Shaping a minibinder against a THUMP domain

A tryptophan, the largest of the side chains, sat on a helix at one end of our binding site, beside a run of beta strands. It belonged to our target, the THUMP domain of ribosomal RNA large subunit methyltransferase K/L from Dichelobacter nodosus. Every structure and binding effect here was computed rather than measured, and any of them may be mistaken.

The target sequence: TFYRLCLWSRTASRVLLVLAHENVDSAEAIYEVARNIAWEDHIAPDDTFAVRFNGLGCGIRNTQFGALKIKDAVVDRLRDIVKRRPDVDAKTPDILLDAHLHKNELTLALDL

The starting design, a 63-residue minibinder: MPLLIYFIDEKGREWVIVIDLKTGKSAIFYKEKNSSEWKFLRGDKENAEKFLRLVESAYEILQ

In the starting model, the binder's first strand paired through backbone hydrogen bonds with target residues Ser13 to Val18. The binder's helix laid Leu54, Ser57, Glu60, Ile61 and Leu62 across the target's strands.

Mutant 1. Leu3Phe, in the binder's first strand, gave a poorer predicted binder than the start. The ring kept the leucine's contacts with target Val15 and Leu17 and also reached Leu112. Farther along, however, binder Tyr6 lost target Ser13, and binder Phe7 lost target Trp8. The extra bulk may have nudged the strand out of place. Leu3 stayed.

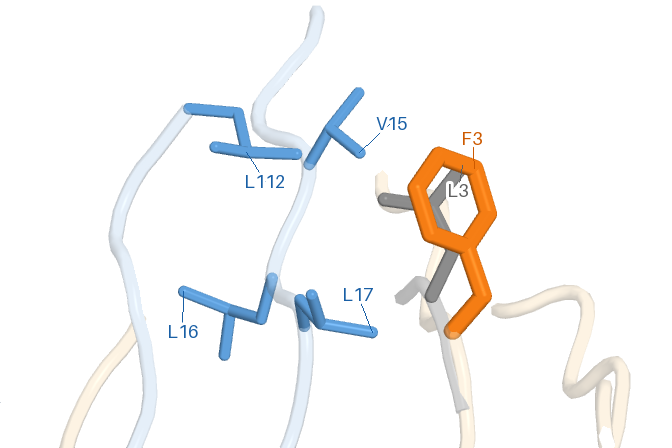
Leu3Phe with target Val15, Leu16, Leu17 and Leu112, showing the old side chain in gray, the new one in orange and target residues in blue. These views use one predicted model apiece and draw its polar contacts as dashes; the description keeps to bonds found in a majority of the models.

Mutant 2. With Arg42Glu, in the binder's fourth strand, predicted binding was improved. Neither side chain made a lasting contact with the target, and binder Ser57 lost its hold on target His21, so the contacts did not explain the gain. A longer-range effect of reversing the charge was one possibility. This became the best design so far, and Glu42 was carried forward.

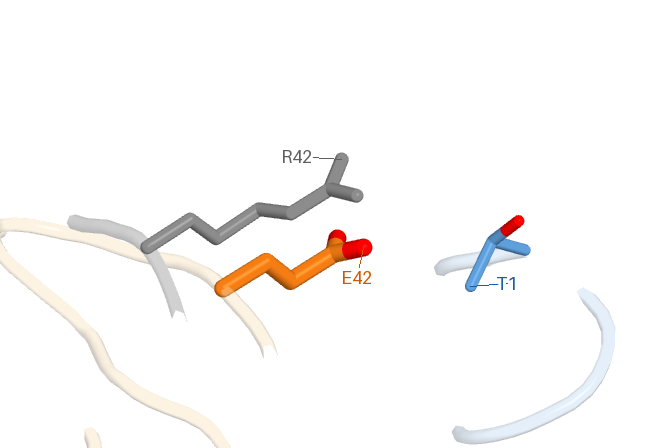
Arg42Glu, with target Thr1.

Mutant 3. Leu62Val, near the end of the binder's helix, was predicted to bind far more weakly. The leucine had rested against target Arg14 and Leu16, with a backbone hydrogen bond to Arg14, whereas the valine only grazed target Arg14 and Arg52. The binder shifted, and its Leu54 left target Val18 and His21. In this background, the shorter side chain apparently failed to keep the helix seated, and it was dropped.

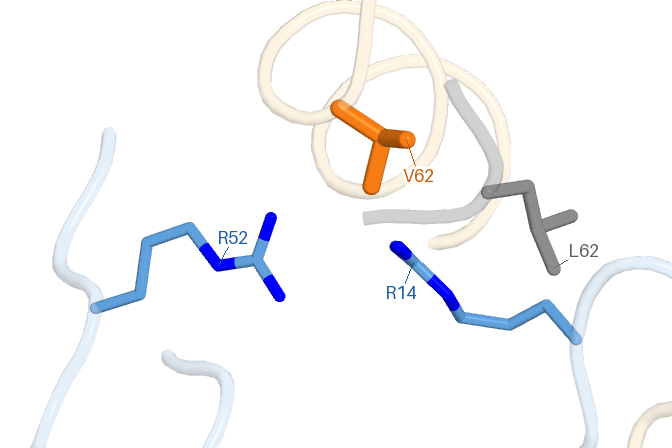
Leu62Val with target Arg14 and Arg52, the old binder overlaid on the new pose.

Mutant 4. Pro2Ile, in the first strand, was favored by the calculation. The backbone hydrogen bond to target Val18 remained, although side-chain packing there passed to binder Leu4. Binder Ser57 regained target His21, while binder Tyr6 lost target Ser13. Isoleucine generally suits a beta strand better than proline does, which may have steadied the pairing. Ile2 joined Glu42 in the best design so far.

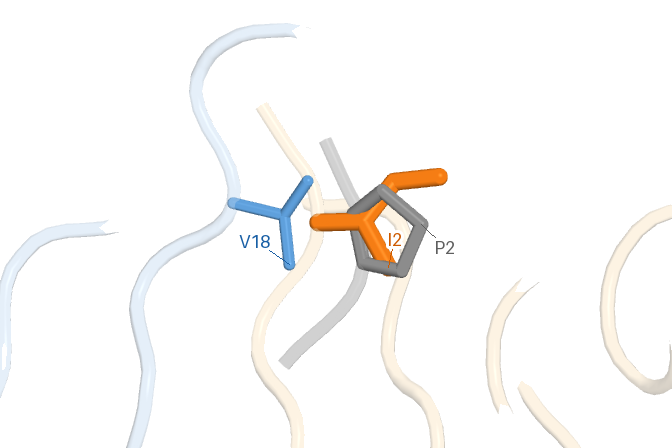
Pro2Ile, with target Val18.

Mutant 5. When Leu4Lys in the first strand came together with Leu62Ala in the helix, predicted affinity fell sharply. Binder Leu4 had paired with the backbone of target Leu16 and leaned on Val18, and binder Leu62 had covered target Leu16. The mutant could not be placed reliably, leaving no new contacts to inspect. Adding charge beside this hydrophobic patch or removing nonpolar surface could each have hurt. Neither substitution was kept.

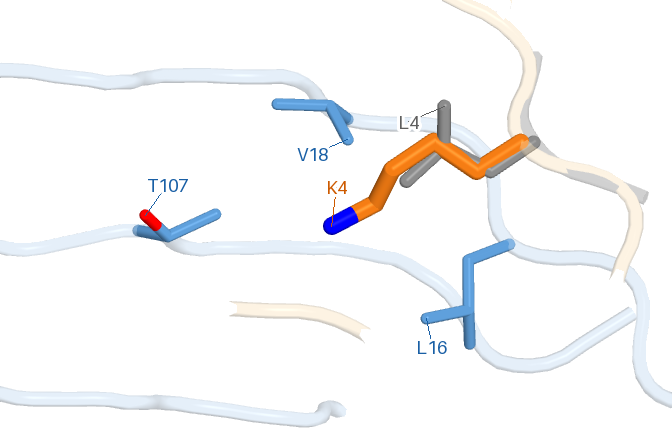
Leu4Lys, with target Leu16, Val18 and Thr107.

Mutant 6. Tyr6Glu and Trp15Leu, in the binder's first and second strands, made a much poorer predicted binder. The glutamate gained hydrogen bonds to target Ser13 but gave up the tyrosine's packing against Arg14. Binder position 15 switched from target Leu5 to Trp8, and binder Ser57 lost target His21. Removing either aromatic side chain may have outweighed the new bonds, but their effects could not be separated. Both substitutions were discarded.

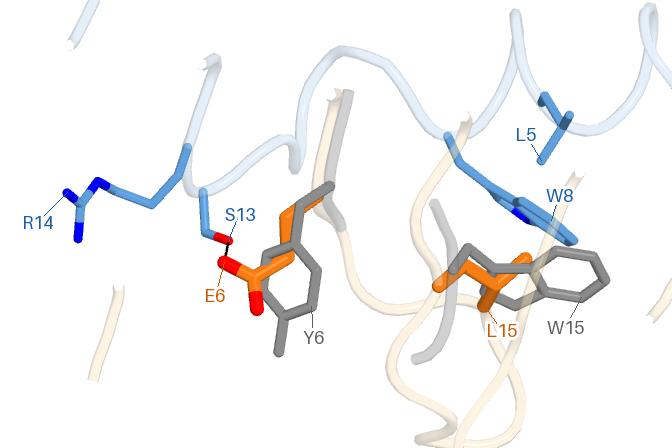
Tyr6Glu and Trp15Leu, with target Leu5, Trp8, Ser13 and Arg14.

Mutant 7. Leu54Tyr, in the helix, reduced predicted binding. The leucine had sat on target Val18 and His21. The tyrosine lay instead against target Leu16, Asp98, His100, Thr107 and Ala109, with a hydrogen bond to Asp98. Meanwhile, binder Tyr6 lost its packing against target Arg14, and binder Ser57 lost target His21. The ring touched more residues, but perhaps disturbed the surrounding fit to do so. Leu54 was retained.

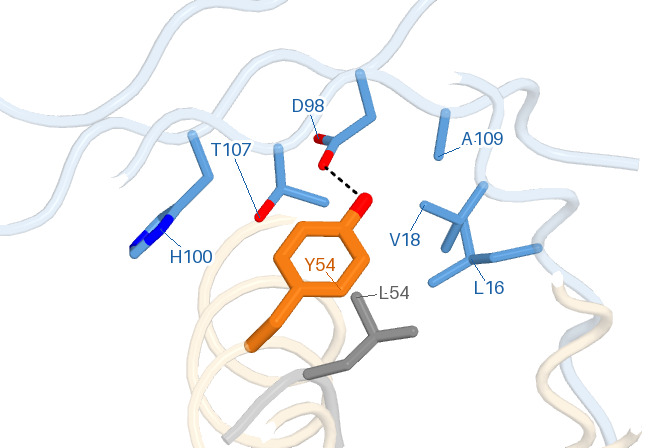
Leu54Tyr with target Leu16, Val18, Asp98, His100, Thr107 and Ala109, the old binder overlaid on the new pose.

Mutant 8. Tyr6Phe left predicted binding essentially unchanged. Without its hydroxyl, this first-strand residue kept the backbone hydrogen bond to target Arg14 but no longer packed against it. Binder Ser57 moved its side-chain hydrogen bonding from target His21 to His100 and Thr107. The hydroxyl seemed dispensable, though the best design so far kept its tyrosine.

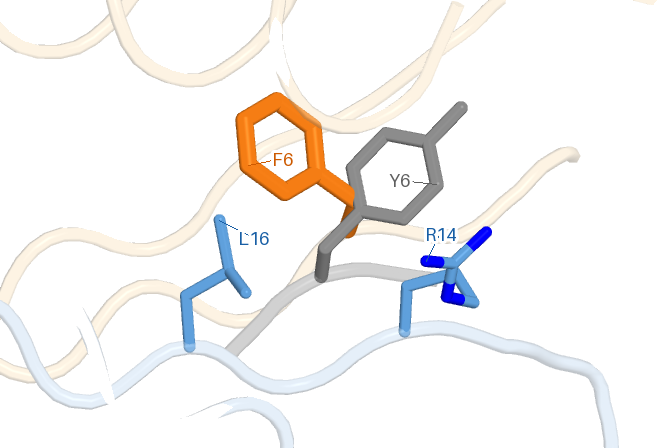
Tyr6Phe, with target Arg14 and Leu16.

Mutant 9. Leu62Val returned, now in a binder carrying Ile2, and predicted affinity held about level. The valine lost the backbone hydrogen bond to target Arg14 but nestled against both Arg14 and Leu16. Binder Ser57 again turned toward target His100 and Thr107. Only Pro2Ile separated this from mutant 3, so a steadier strand may have made the shorter side chain tolerable. The substitution was not adopted here.

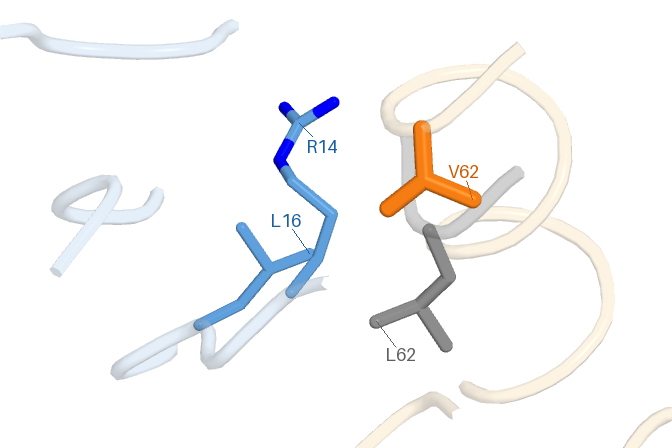
Leu62Val, with target Arg14 and Leu16.

Mutant 10. The first-strand pair Ile5Phe and Asp9Ser was strongly disfavored by the calculation. Where the isoleucine had touched only target Val15, the phenylalanine also reached Leu5, Trp8, Ser9 and Ala12. The binder's new serine lost the aspartate's contact with target Trp8. The whole binder moved, taking its Leu54 off target Val18 and His21. The ring may have acted as a wedge, though losing the aspartate could also have mattered. Neither went forward.

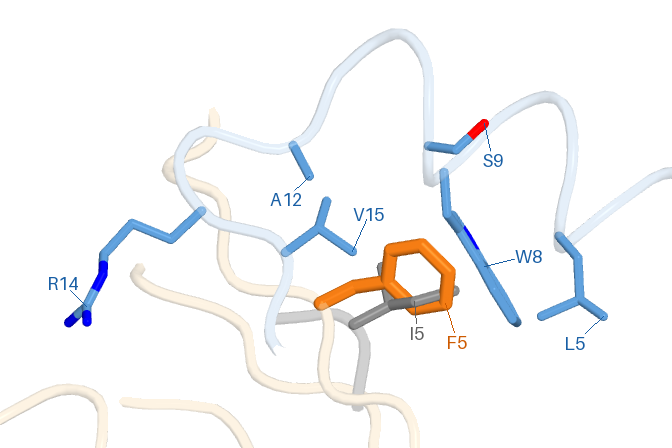
Ile5Phe, with target Leu5, Trp8, Ser9, Ala12, Arg14 and Val15.

Mutant 11. Glu46Tyr, in a binder loop, made no real difference to predicted binding. Neither residue engaged the target consistently, so the position probably had little influence. Elsewhere, binder Tyr6 recovered target Ser13, while binder Leu62 lost its hydrogen bond to target Arg14. Glu46 remained.

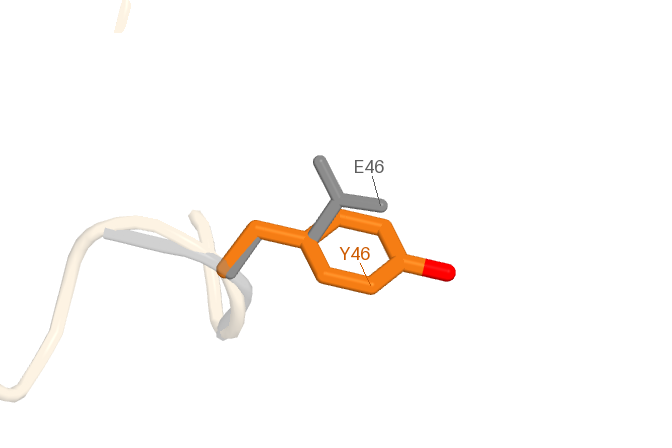
Glu46Tyr, with no target residue near enough to be drawn.

Mutant 12. Ile8Lys, in the first strand, was predicted to bind about as tightly as the best design so far. Both residues hydrogen-bonded to target Thr11 through their own backbone, which presumably explained why such different side chains served equally. The isoleucine was kept.

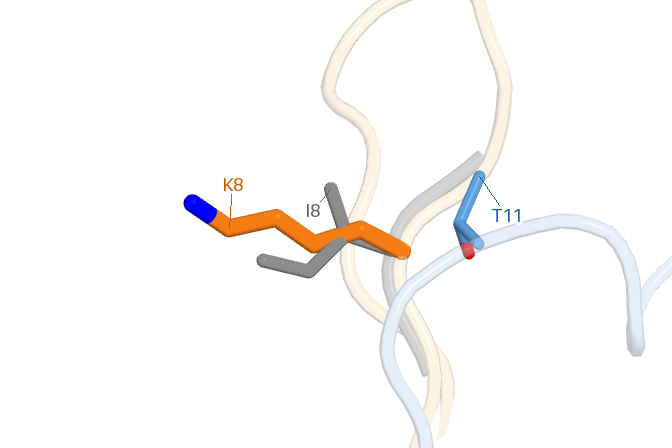
Ile8Lys, with target Thr11.

Mutant 13. After Ile61Leu, in the helix, predicted affinity scarcely moved. The leucine preserved the backbone hydrogen bond to target Arg14 and the packing against Leu16, Asp98 and His100. It missed target Thr107, and binder Leu62 lost its bond to Arg14. This patch appeared to accept either aliphatic shape, and Ile61 stayed.

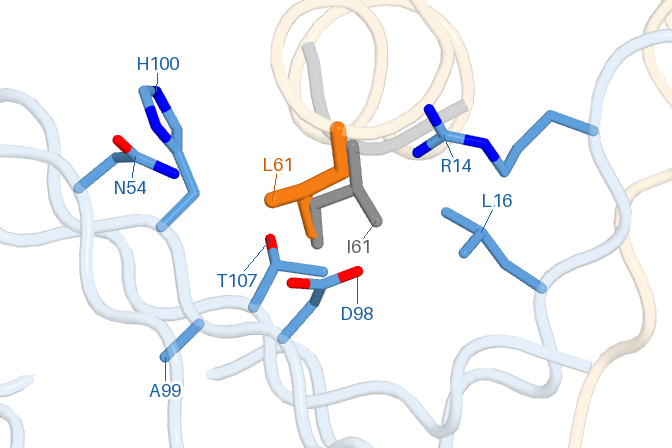
Ile61Leu, with target Arg14, Leu16, Asn54, Asp98, Ala99, His100 and Thr107.

Mutant 14. With Leu54Phe and Ile61Tyr together in the helix, the design was predicted to bind more weakly. The binder shifted, and its Phe54 left target Val18 and His21 for Leu16, Asp98, His100, Thr107 and Ala109, largely the surface that binder Ile61 had covered. Tyr61 was left touching only target Arg52. The echo of mutant 7 suggested that a ring at position 54 reseated the helix, although Tyr61 may have shared the blame. Both were set aside.

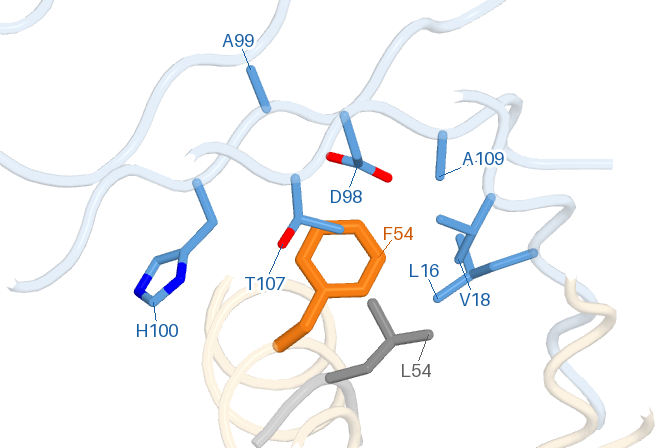
Leu54Phe with target Leu16, Val18, Asp98, Ala99, His100, Thr107 and Ala109, the old binder overlaid on the new pose.

Mutant 15. Tyr6Phe and Leu62Val were combined, and predicted affinity rose. Binder Phe6 made backbone hydrogen bonds with both target Ser13 and Arg14. Binder Val62 kept the backbone bond to Arg14 while packing against Arg14 and Leu16. Binder Ser57 traded target His21 for Thr107, and binder Leu3 lost target Val15. Each substitution alone had been neutral in this background, so the gain belonged to the pair, perhaps through a better joint fit around Arg14. Both entered the best design so far.

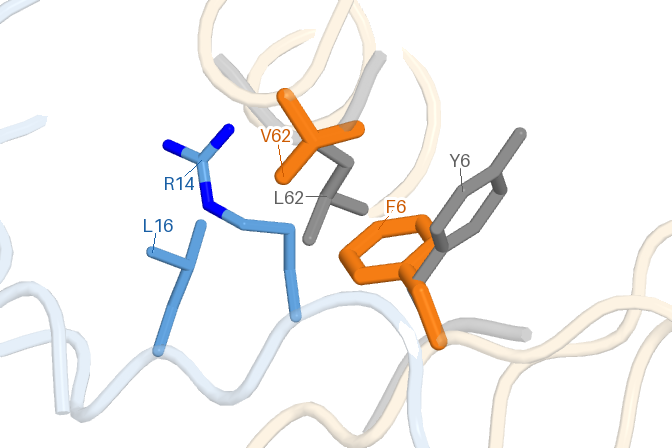
Tyr6Phe and Leu62Val, with target Arg14 and Leu16.

Mutant 16. Glu60Tyr, in the helix, was neither favored nor disfavored by the calculation. Both side chains lay against target His100, suggesting that this contact needed neither a charge nor a ring in particular. Glu60 was left in place.

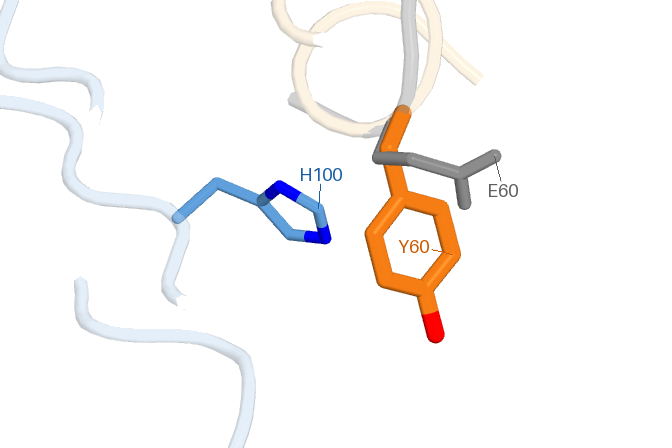
Glu60Tyr, with target His100.

The best design overall was mutant 15, carrying Pro2Ile, Tyr6Phe, Arg42Glu and Leu62Val. It was a far better predicted binder than the start.

Its sequence: MILLIFFIDEKGREWVIVIDLKTGKSAIFYKEKNSSEWKFLEGDKENAEKFLRLVESAYEIVQ

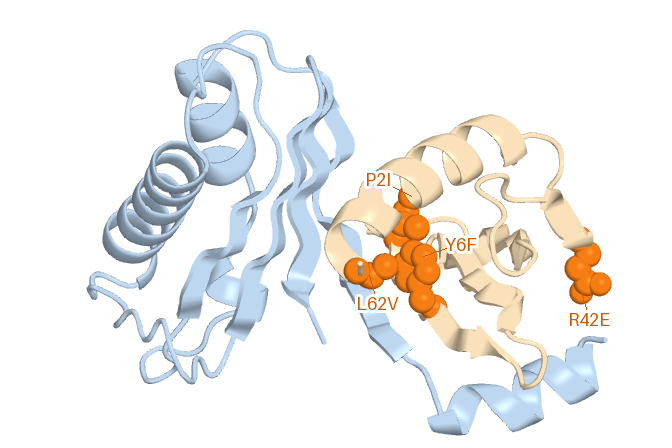
The whole final complex, with the target in pale blue, the binder in pale orange and the side chains that differ from the start as orange spheres.

So what did this target want from a binder? First, the predictions favored a hydrophobic strand whose backbone paired with target Ser13, Arg14, Leu16 and Val18 through binder positions 2, 4 and 6. Isoleucine was preferred to proline at position 2. In the final model, the binder's aliphatic Leu4 and Ile5 covered target Val18 and Val15, while its Phe7 and Asp9 met the tryptophan we began with, target Trp8.

Second, they favored a helix with aliphatic side chains facing the target: leucine at binder position 54 over target Val18 and His21, and isoleucine or leucine at 61 over target Leu16, Asp98 and His100. Valine at 62 helped only alongside phenylalanine at 6. Polar contacts completed the modelled interface, with binder Arg53 forming a salt bridge to target Glu105 and binder Ser57 bonding to target Thr107. Outside the interface, glutamate was preferred to arginine at 42.

Finally, the predictions argued against rings at binder positions 3 and 54, even though these touched more of the target. Charges at 4 or 6, rings at 5 or 61, and smaller residues such as Ser9, Leu15 or Ala62 in the binder also called for caution, but were tried only in double mutants. On the whole, the calculation favored side chains that let the strand and the helix sit on the target together.